A binder to the bacterial D,D-heptose 1,7-bisphosphate phosphatase faced a mixed surface at this site. Charged and greasy side chains lay close together across helices, strands and loops, so covering the nonpolar groups risked burying charges without partners. All structures and binding outcomes below were computed, not measured.

Target sequence: MPDFLTEIDQSWTLFLDRDGVINKRPPNDYVKSWAEFEFLPGVLEALQIFTKKFRRIIIVTNQQGIGKNIMTPEELQCIHDQLILEVEKSGGRIDAIYFCPDLATRPNSCRKPSVKMAMQAKIDLPEIDLAKSIMAGDTLSDLQFGRNAGMKTVFINTNDSSMPATEYDLNYHSLHAFARAINAND

Starting minibinder, which had no reliable predicted pose: DERRYRFRFDSDSDRRFRVRSRSRSGDEYETYGRLLRRDRDRDRRRIRFYRGISSGNDESELRAVPRGDEIIFSLRASDVESFSVEPIRPR

The predicted pose of the binder on its target:
Amino acid sequence: MPDFLTEIDQSWTLFLDRDGVINKRPPNDYVKSWAEFEFLPGVLEALQIFTKKFRRIIIVTNQQGIGKNIMTPEELQCIHDQLILEVEKSGGRIDAIYFCPDLATRPNSCRKPSVKMAMQAKIDLPEIDLAKSIMAGDTLSDLQFGRNAGMKTVFINTNDSSMPATEYDLNYHSLHAFARAINAND
Amino acid sequence: DERRYRFRFDSDSDRRFRVRSRSRSGDEYETYGRLLRRDRDRDRRRIRFYRGISSGNDESELRAVPRGDEIIFSLRASDVESFSVEPIRPR
Repeated sequence: MPDFLTEIDQSWTLFLDRDGVINKRPPNDYVKSWAEFEFLPGVLEALQIFTKKFRRIIIVTNQQGIGKNIMTPEELQCIHDQLILEVEKSGGRIDAIYFCPDLATRPNSCRKPSVKMAMQAKIDLPEIDLAKSIMAGDTLSDLQFGRNAGMKTVFINTNDSSMPATEYDLNYHSLHAFARAINAND
Repeated sequence: DERRYRFRFDSDSDRRFRVRSRSRSGDEYETYGRLLRRDRDRDRRRIRFYRGISSGNDESELRAVPRGDEIIFSLRASDVESFSVEPIRPR
């Protein structure tokens, strides 16, 4: 695969999963409050790097806890307000956050790998060019979301999971490792 | 087919808003955002979004375009019965 890292500039958009990429997944549970949110190592530094490299940084997250009535959209908003506050305090930036509240069993769901969240982002931010965009995620649904949307795909393998190499363009063991790779090619 | 709504913050708020819409089928949706202050002409995005995406309302598109201290909301949807915007007040 051509190494697209040298092509990243201010015409590029970064799409990120949240759980397992930005924050640690609670075992058998959901992040339901800011107290339960734990940044993975190096993520704040990674976002500083991305802020300098990308025109837009977008979170796209499946949040089935809302569909299960385990938390409300307002509680999720509080989590995301605090997330943005901490990222901004560290010198990083997040331009938008999109979530899908659907149960995994819902037909025609907005859940990744559906591209609905990417299409809404392009409506809101018309300068987004999906062909000059990266989806970084830790699950098959993230990688398929990126591919379905015409993006480059980066597998973030935090848990040493098996993933067929045909499903991604690049892989790193953490978001921080990906960010350092982008910074080293500058 | 396209509804437009003008919403204006005063200069002293933290400029957060909640949009609610209701479909003709009775589904209710909400999304959140904040109108950021204009910093430079080159940065056209002045709204940060926290959007829930609806599976059953693929034809509705909510756009929000900042214009000074106003937001121009445009909703293009055949399925929308009602639409409102309200500020989220700071504590």

## Mutant 1

Replacing binder Arg18 with Gln, Phe49 with Pro and Arg51 with His diminished predicted affinity versus the starting baseline. Arg18 lay in the second strand and the others in the fourth. Neither design docked convincingly, so contacts offered no explanation.

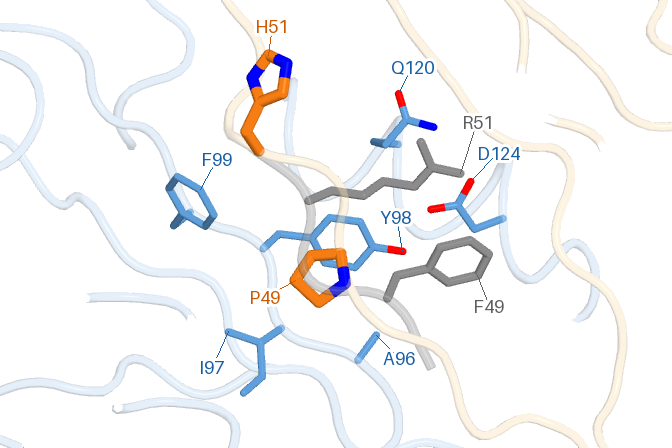
Arg51 to His and Phe49 to Pro near target Ile97, Tyr98 and Asp124, with old side chains gray, new ones orange and target residues blue. Each close-up shows one of several predicted models, with close polar atoms joined by dashes; a bond that most other predictions lack is treated as absent in the text.

## Mutant 2

With Tyr50 to Pro, also in the fourth strand, predicted affinity was lost. The pose remained uncertain. Proline lacks a backbone NH and may have disturbed the strand.

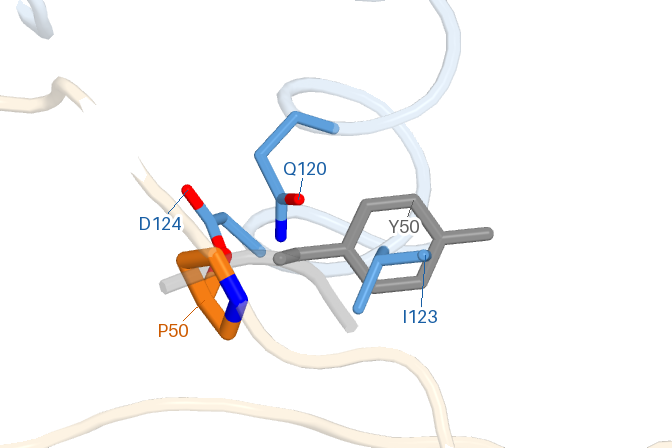
Tyr50 to Pro near target Gln120, Ile123 and Asp124, with the old binder laid onto the new pose.

## Mutant 3

The modelled interaction benefited from Ser54 to Glu, which became the baseline. The binder now had a credible pose, although this loop glutamate made no steady target contact to account for it.

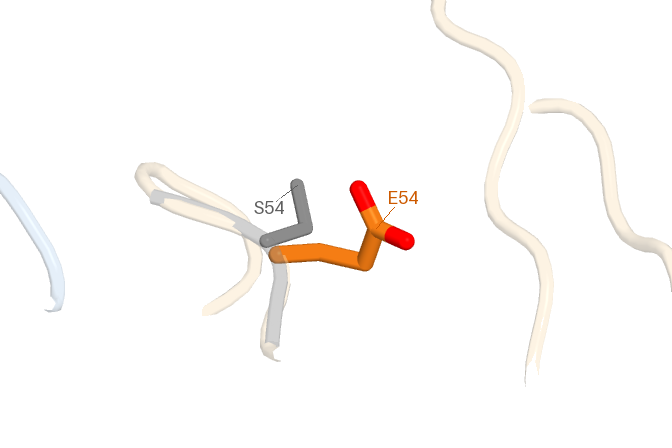
Ser54 to Glu, with no target residue close enough to draw.

## Mutant 4

Predicted binding strength for Gly52 to Arg with Ser55 to Pro was far below the baseline, and the pose became unreliable. Strand residue Gly52 had grazed target Phe99. Loop residue Ser55 had hydrogen-bonded to target Asp102 and the Cys110 backbone while resting against Arg106 and Ser109. Neither replacement could be blamed individually.

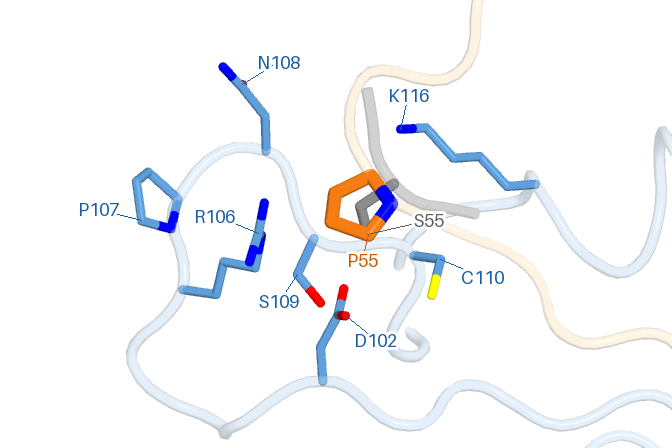
Ser55 to Pro near target Asp102, Arg106, Ser109 and Cys110.

## Mutant 5

Gly52 to Ala sharply diminished predicted affinity and left no dependable pose. Glycine's glancing contact with target Phe99 did little to explain why one methyl group cost so much in this background.

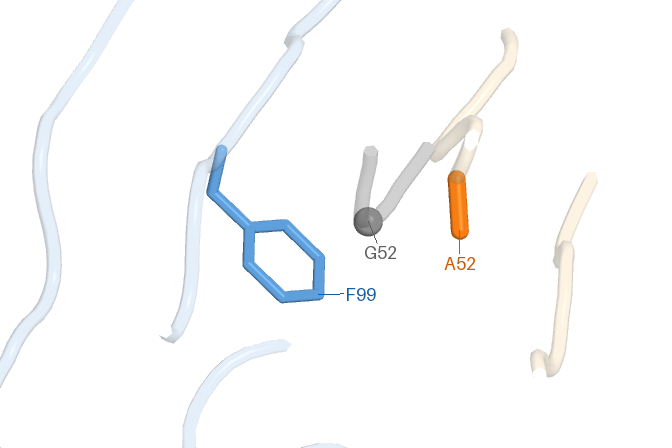
Gly52 to Ala near target Phe99, with the mutant laid onto the earlier pose.

## Mutant 6

Through Tyr50 to Gln and Gly52 to Arg, predicted affinity was gained, and both were kept. Tyrosine had packed against target His80, Ile84 and Ile97; glutamine instead hydrogen-bonded to Asp81. Arginine lay against target Phe99 and Pro101, while binder Arg48 lost a hydrogen bond to the target's Ile94 backbone. Position 52 could therefore hold a large residue, perhaps because its neighbor had shrunk, though no mutant isolated that effect.

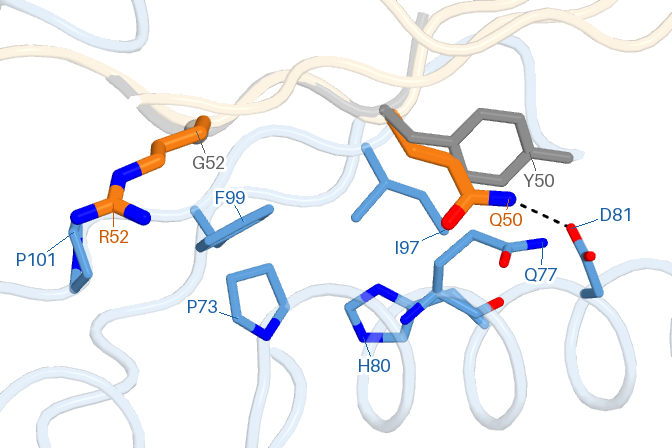
Tyr50 to Gln and Gly52 to Arg near target His80, Asp81, Phe99 and Pro101.

## Mutant 7

The modelled interaction suffered greatly from Arg46 to Glu, Arg48 to Phe and Glu61 to Asp, with no trustworthy pose remaining. Loop residue Arg46 had formed a salt bridge with target Asp95, despite lying against Arg56. Strand residue Arg48 had paired with target Glu88 and packed against Ile84, while Glu61 only brushed Ile123. Removing both salt bridges and placing an acid near Asp95 plausibly contributed.

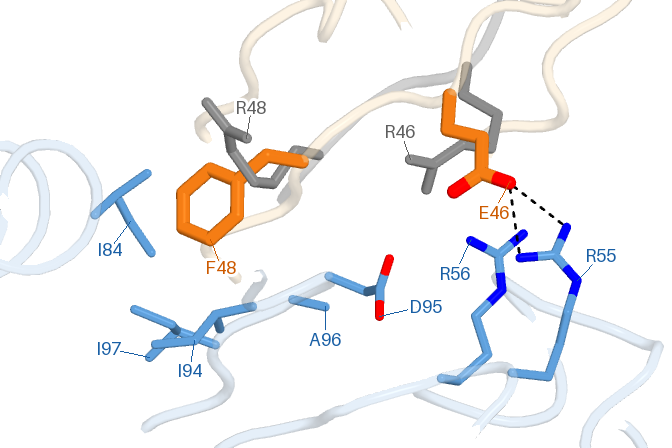
Arg48 to Phe and Arg46 to Glu near target Arg56, Ile84 and Asp95.

## Mutant 8

Predicted binding strength for Glu30 to Phe, Arg48 to Gln and Glu61 to Ser exceeded the baseline, and all were retained. Phe30, in the third strand, removed a like charge beside target Glu74 but scarcely touched it. Gln48 still packed against target Ile84 and hydrogen-bonded to Glu88 and the Ile94 backbone, while binder Arg34 gained a salt bridge to Glu88. Ser61 had no steady contact. Better charge matching may have helped, but the contributions were inseparable.

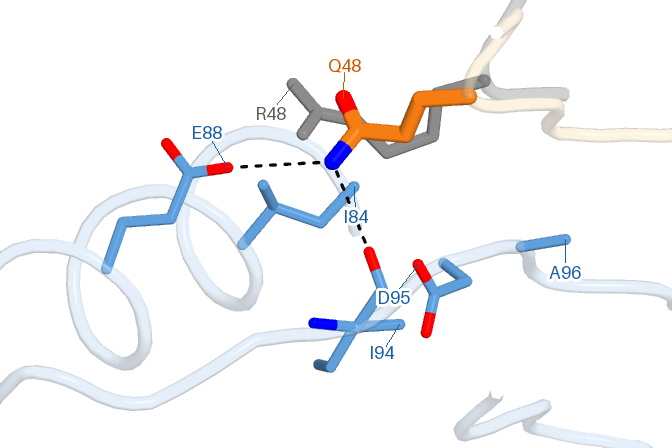
Arg48 to Gln near target Ile84, Glu88 and Ile94.

## Mutant 9

Leu36 to Arg greatly diminished predicted affinity, and the binder no longer docked reliably. This loop leucine had no steady target contact, so any role was probably indirect, perhaps in supporting the binder's fold.

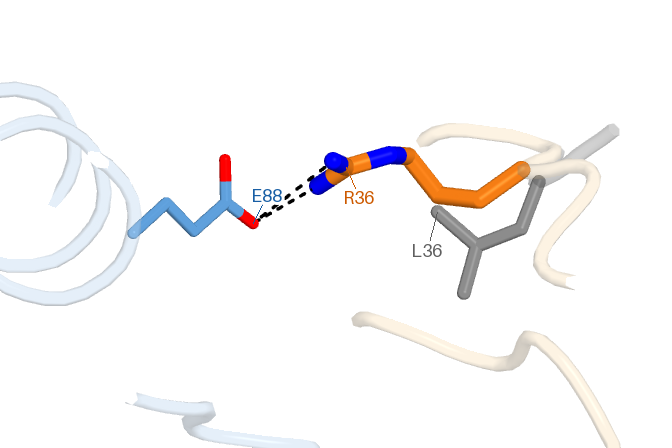
Leu36 to Arg near target Glu88.

## Mutant 10

With Phe49 to Tyr, predicted affinity was lost. Both rings packed against target Asp124, and both backbones paired with Ile97. The mutant even added a backbone hydrogen bond to target Asp95 and packing between binder Gln50 and target Ile84, so the contacts did not explain the decline.

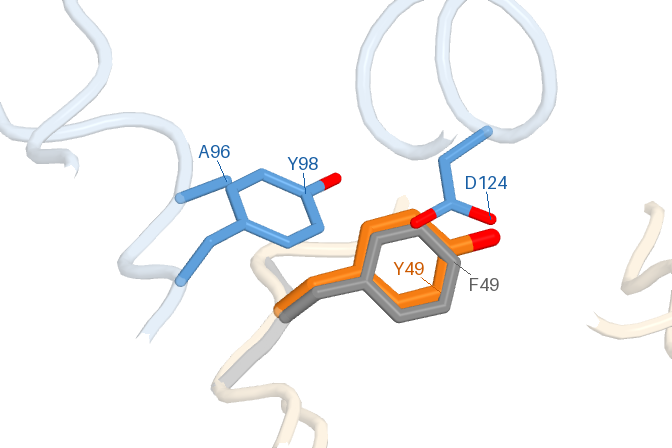
Phe49 to Tyr near target Ala96, Tyr98 and Asp124.

## Mutant 11

The modelled interaction suffered from Tyr32 to Thr in the third strand. Both residues packed against target Gln77, but the smaller threonine presumably covered less of that helix.

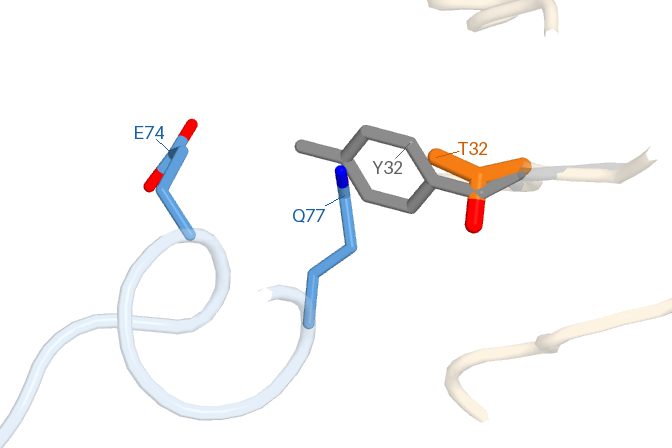
Tyr32 to Thr near target Glu74 and Gln77.

## Mutant 12

Predicted binding strength for Ser55 to Tyr fell below the baseline, and the pose changed. Serine's hydrogen bonds to target Asp102 and Cys110 disappeared, and tyrosine found no steady partner. The ring may have been too bulky for that loop arrangement.

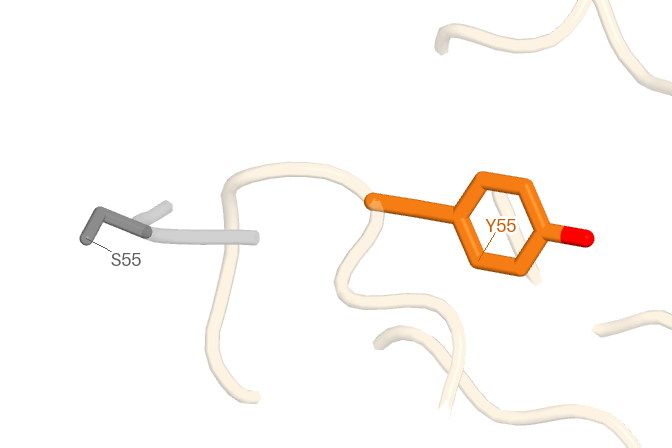
Ser55 to Tyr, with the old binder laid onto the new pose and no target residue close enough to draw.

## Mutant 13

Arg15 to Gly, Glu54 to Pro and Ser55 to Pro improved predicted affinity and were carried forward. Loop position 15 had no steady contact in either form. Pro54 removed a charge near target Asp102 and grazed Gln120, while Pro55 gave up serine's contacts. Binder Glu59 now packed against target Ile123, and the Ser60 backbone bonded to Gln120; binder Ile53 and Arg63 lost packing against target Tyr98 and Ile123, respectively. Ser55 was thus dispensable here, possibly because the paired prolines reshaped the loop.

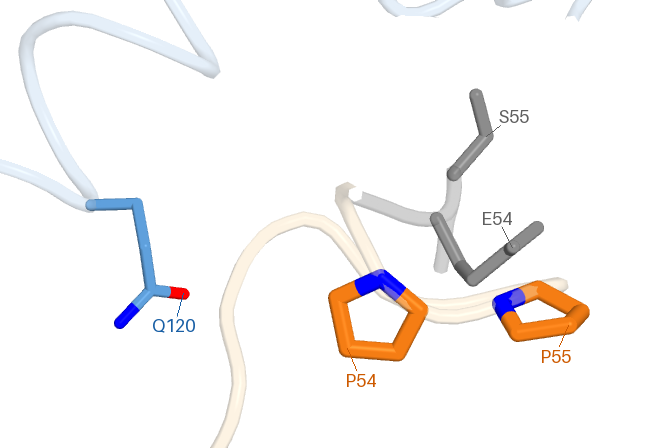
Ser55 to Pro and Glu54 to Pro near target Gln120, with the old binder laid onto the new pose.

## Mutant 14

Through Gly56 to Ser, predicted affinity was gained, giving a new baseline. Glycine had lacked steady contacts, and serine only skimmed target Arg106. However, the binder's Pro55 backbone now hydrogen-bonded to Arg106, and its Glu59 packed against target Gln120, suggesting that a less flexible residue had settled the loop.

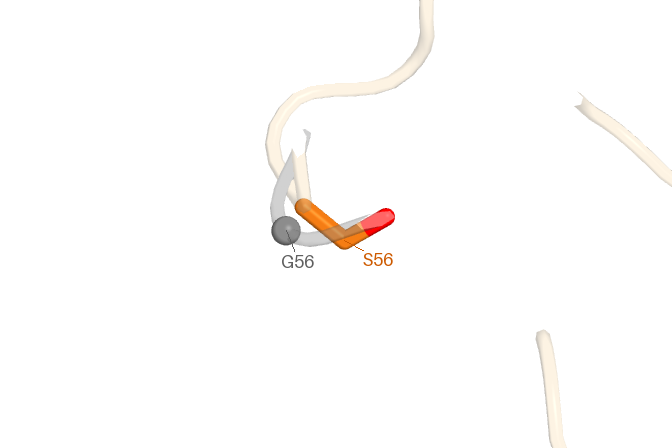
Gly56 to Ser, with no target residue close enough to draw.

## Mutant 15

The modelled interaction suffered greatly from Arg34 to Ser, and the pose shifted. The third strand lost its salt bridge to target Glu88, and serine merely grazed Asp81. Binder Arg46 picked up Glu88, while binder Gln48 lost its bond to the target's Ile94 backbone. The long, positive side chain at 34 had apparently helped hold the binder in place.

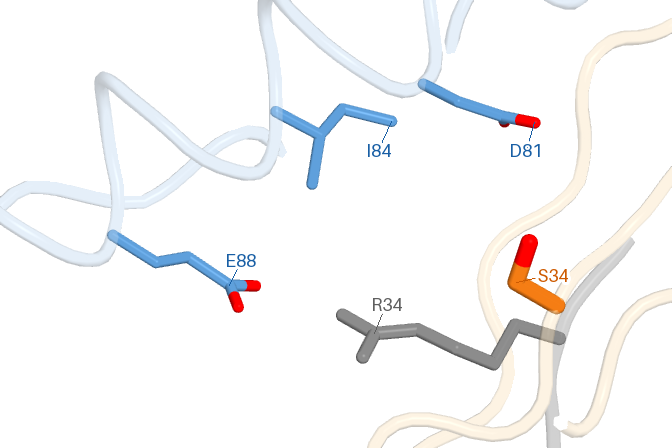
Arg34 to Ser near target Asp81, Ile84 and Glu88.

## What the target favored

Mutant 14 was the best design, with a confidently modelled interface and predicted binding far better than the start.

Final sequence: DERRYRFRFDSDSDGRFRVRSRSRSGDEYFTYGRLLRRDRDRDRRRIQFQRRIPPSNDESSLRAVPRGDEIIFSLRASDVESFSVEPIRPR

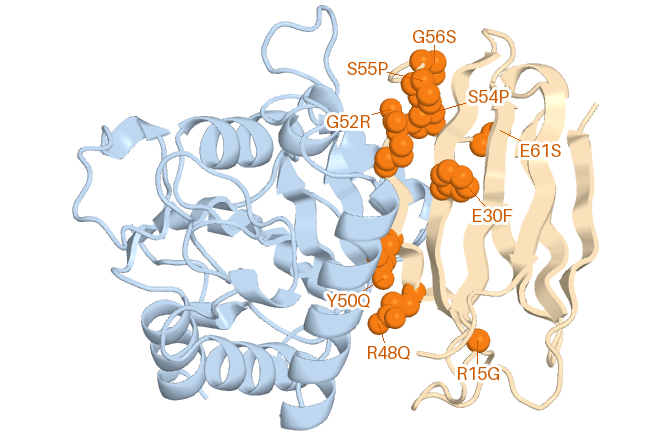
The final complex, with the target pale blue, the binder pale orange and side chains that differ from the start as orange spheres.

The predictions favored a binder strand whose backbone, at Phe49, Arg51 and Ile53, paired with target Ile97 and Phe99. Around it, binder arginines 16, 18, 34, 46 and 51 met target Asp81, Glu74, Glu88, Asp95 and Asp124, respectively; only Arg34 was tested alone. Glutamines at binder positions 48 and 50 supplied hydrogen bonds, and Tyr32, Phe49, Arg52 and Ile53 supplied packing. The following loop fared best with Pro54, Pro55 and Ser56, with its Asn57 reaching target Asp102 and Glu59 covering the helix around target Gln120.

The predictions disfavored short residues at binder positions 32 and 34, arginine at 36, tyrosine at 49 or 55, and proline at 50. Acids facing the target's carboxylates also seemed best avoided. Preferences at 52 and 55 depended on context, so those positions were best judged together with their neighbors.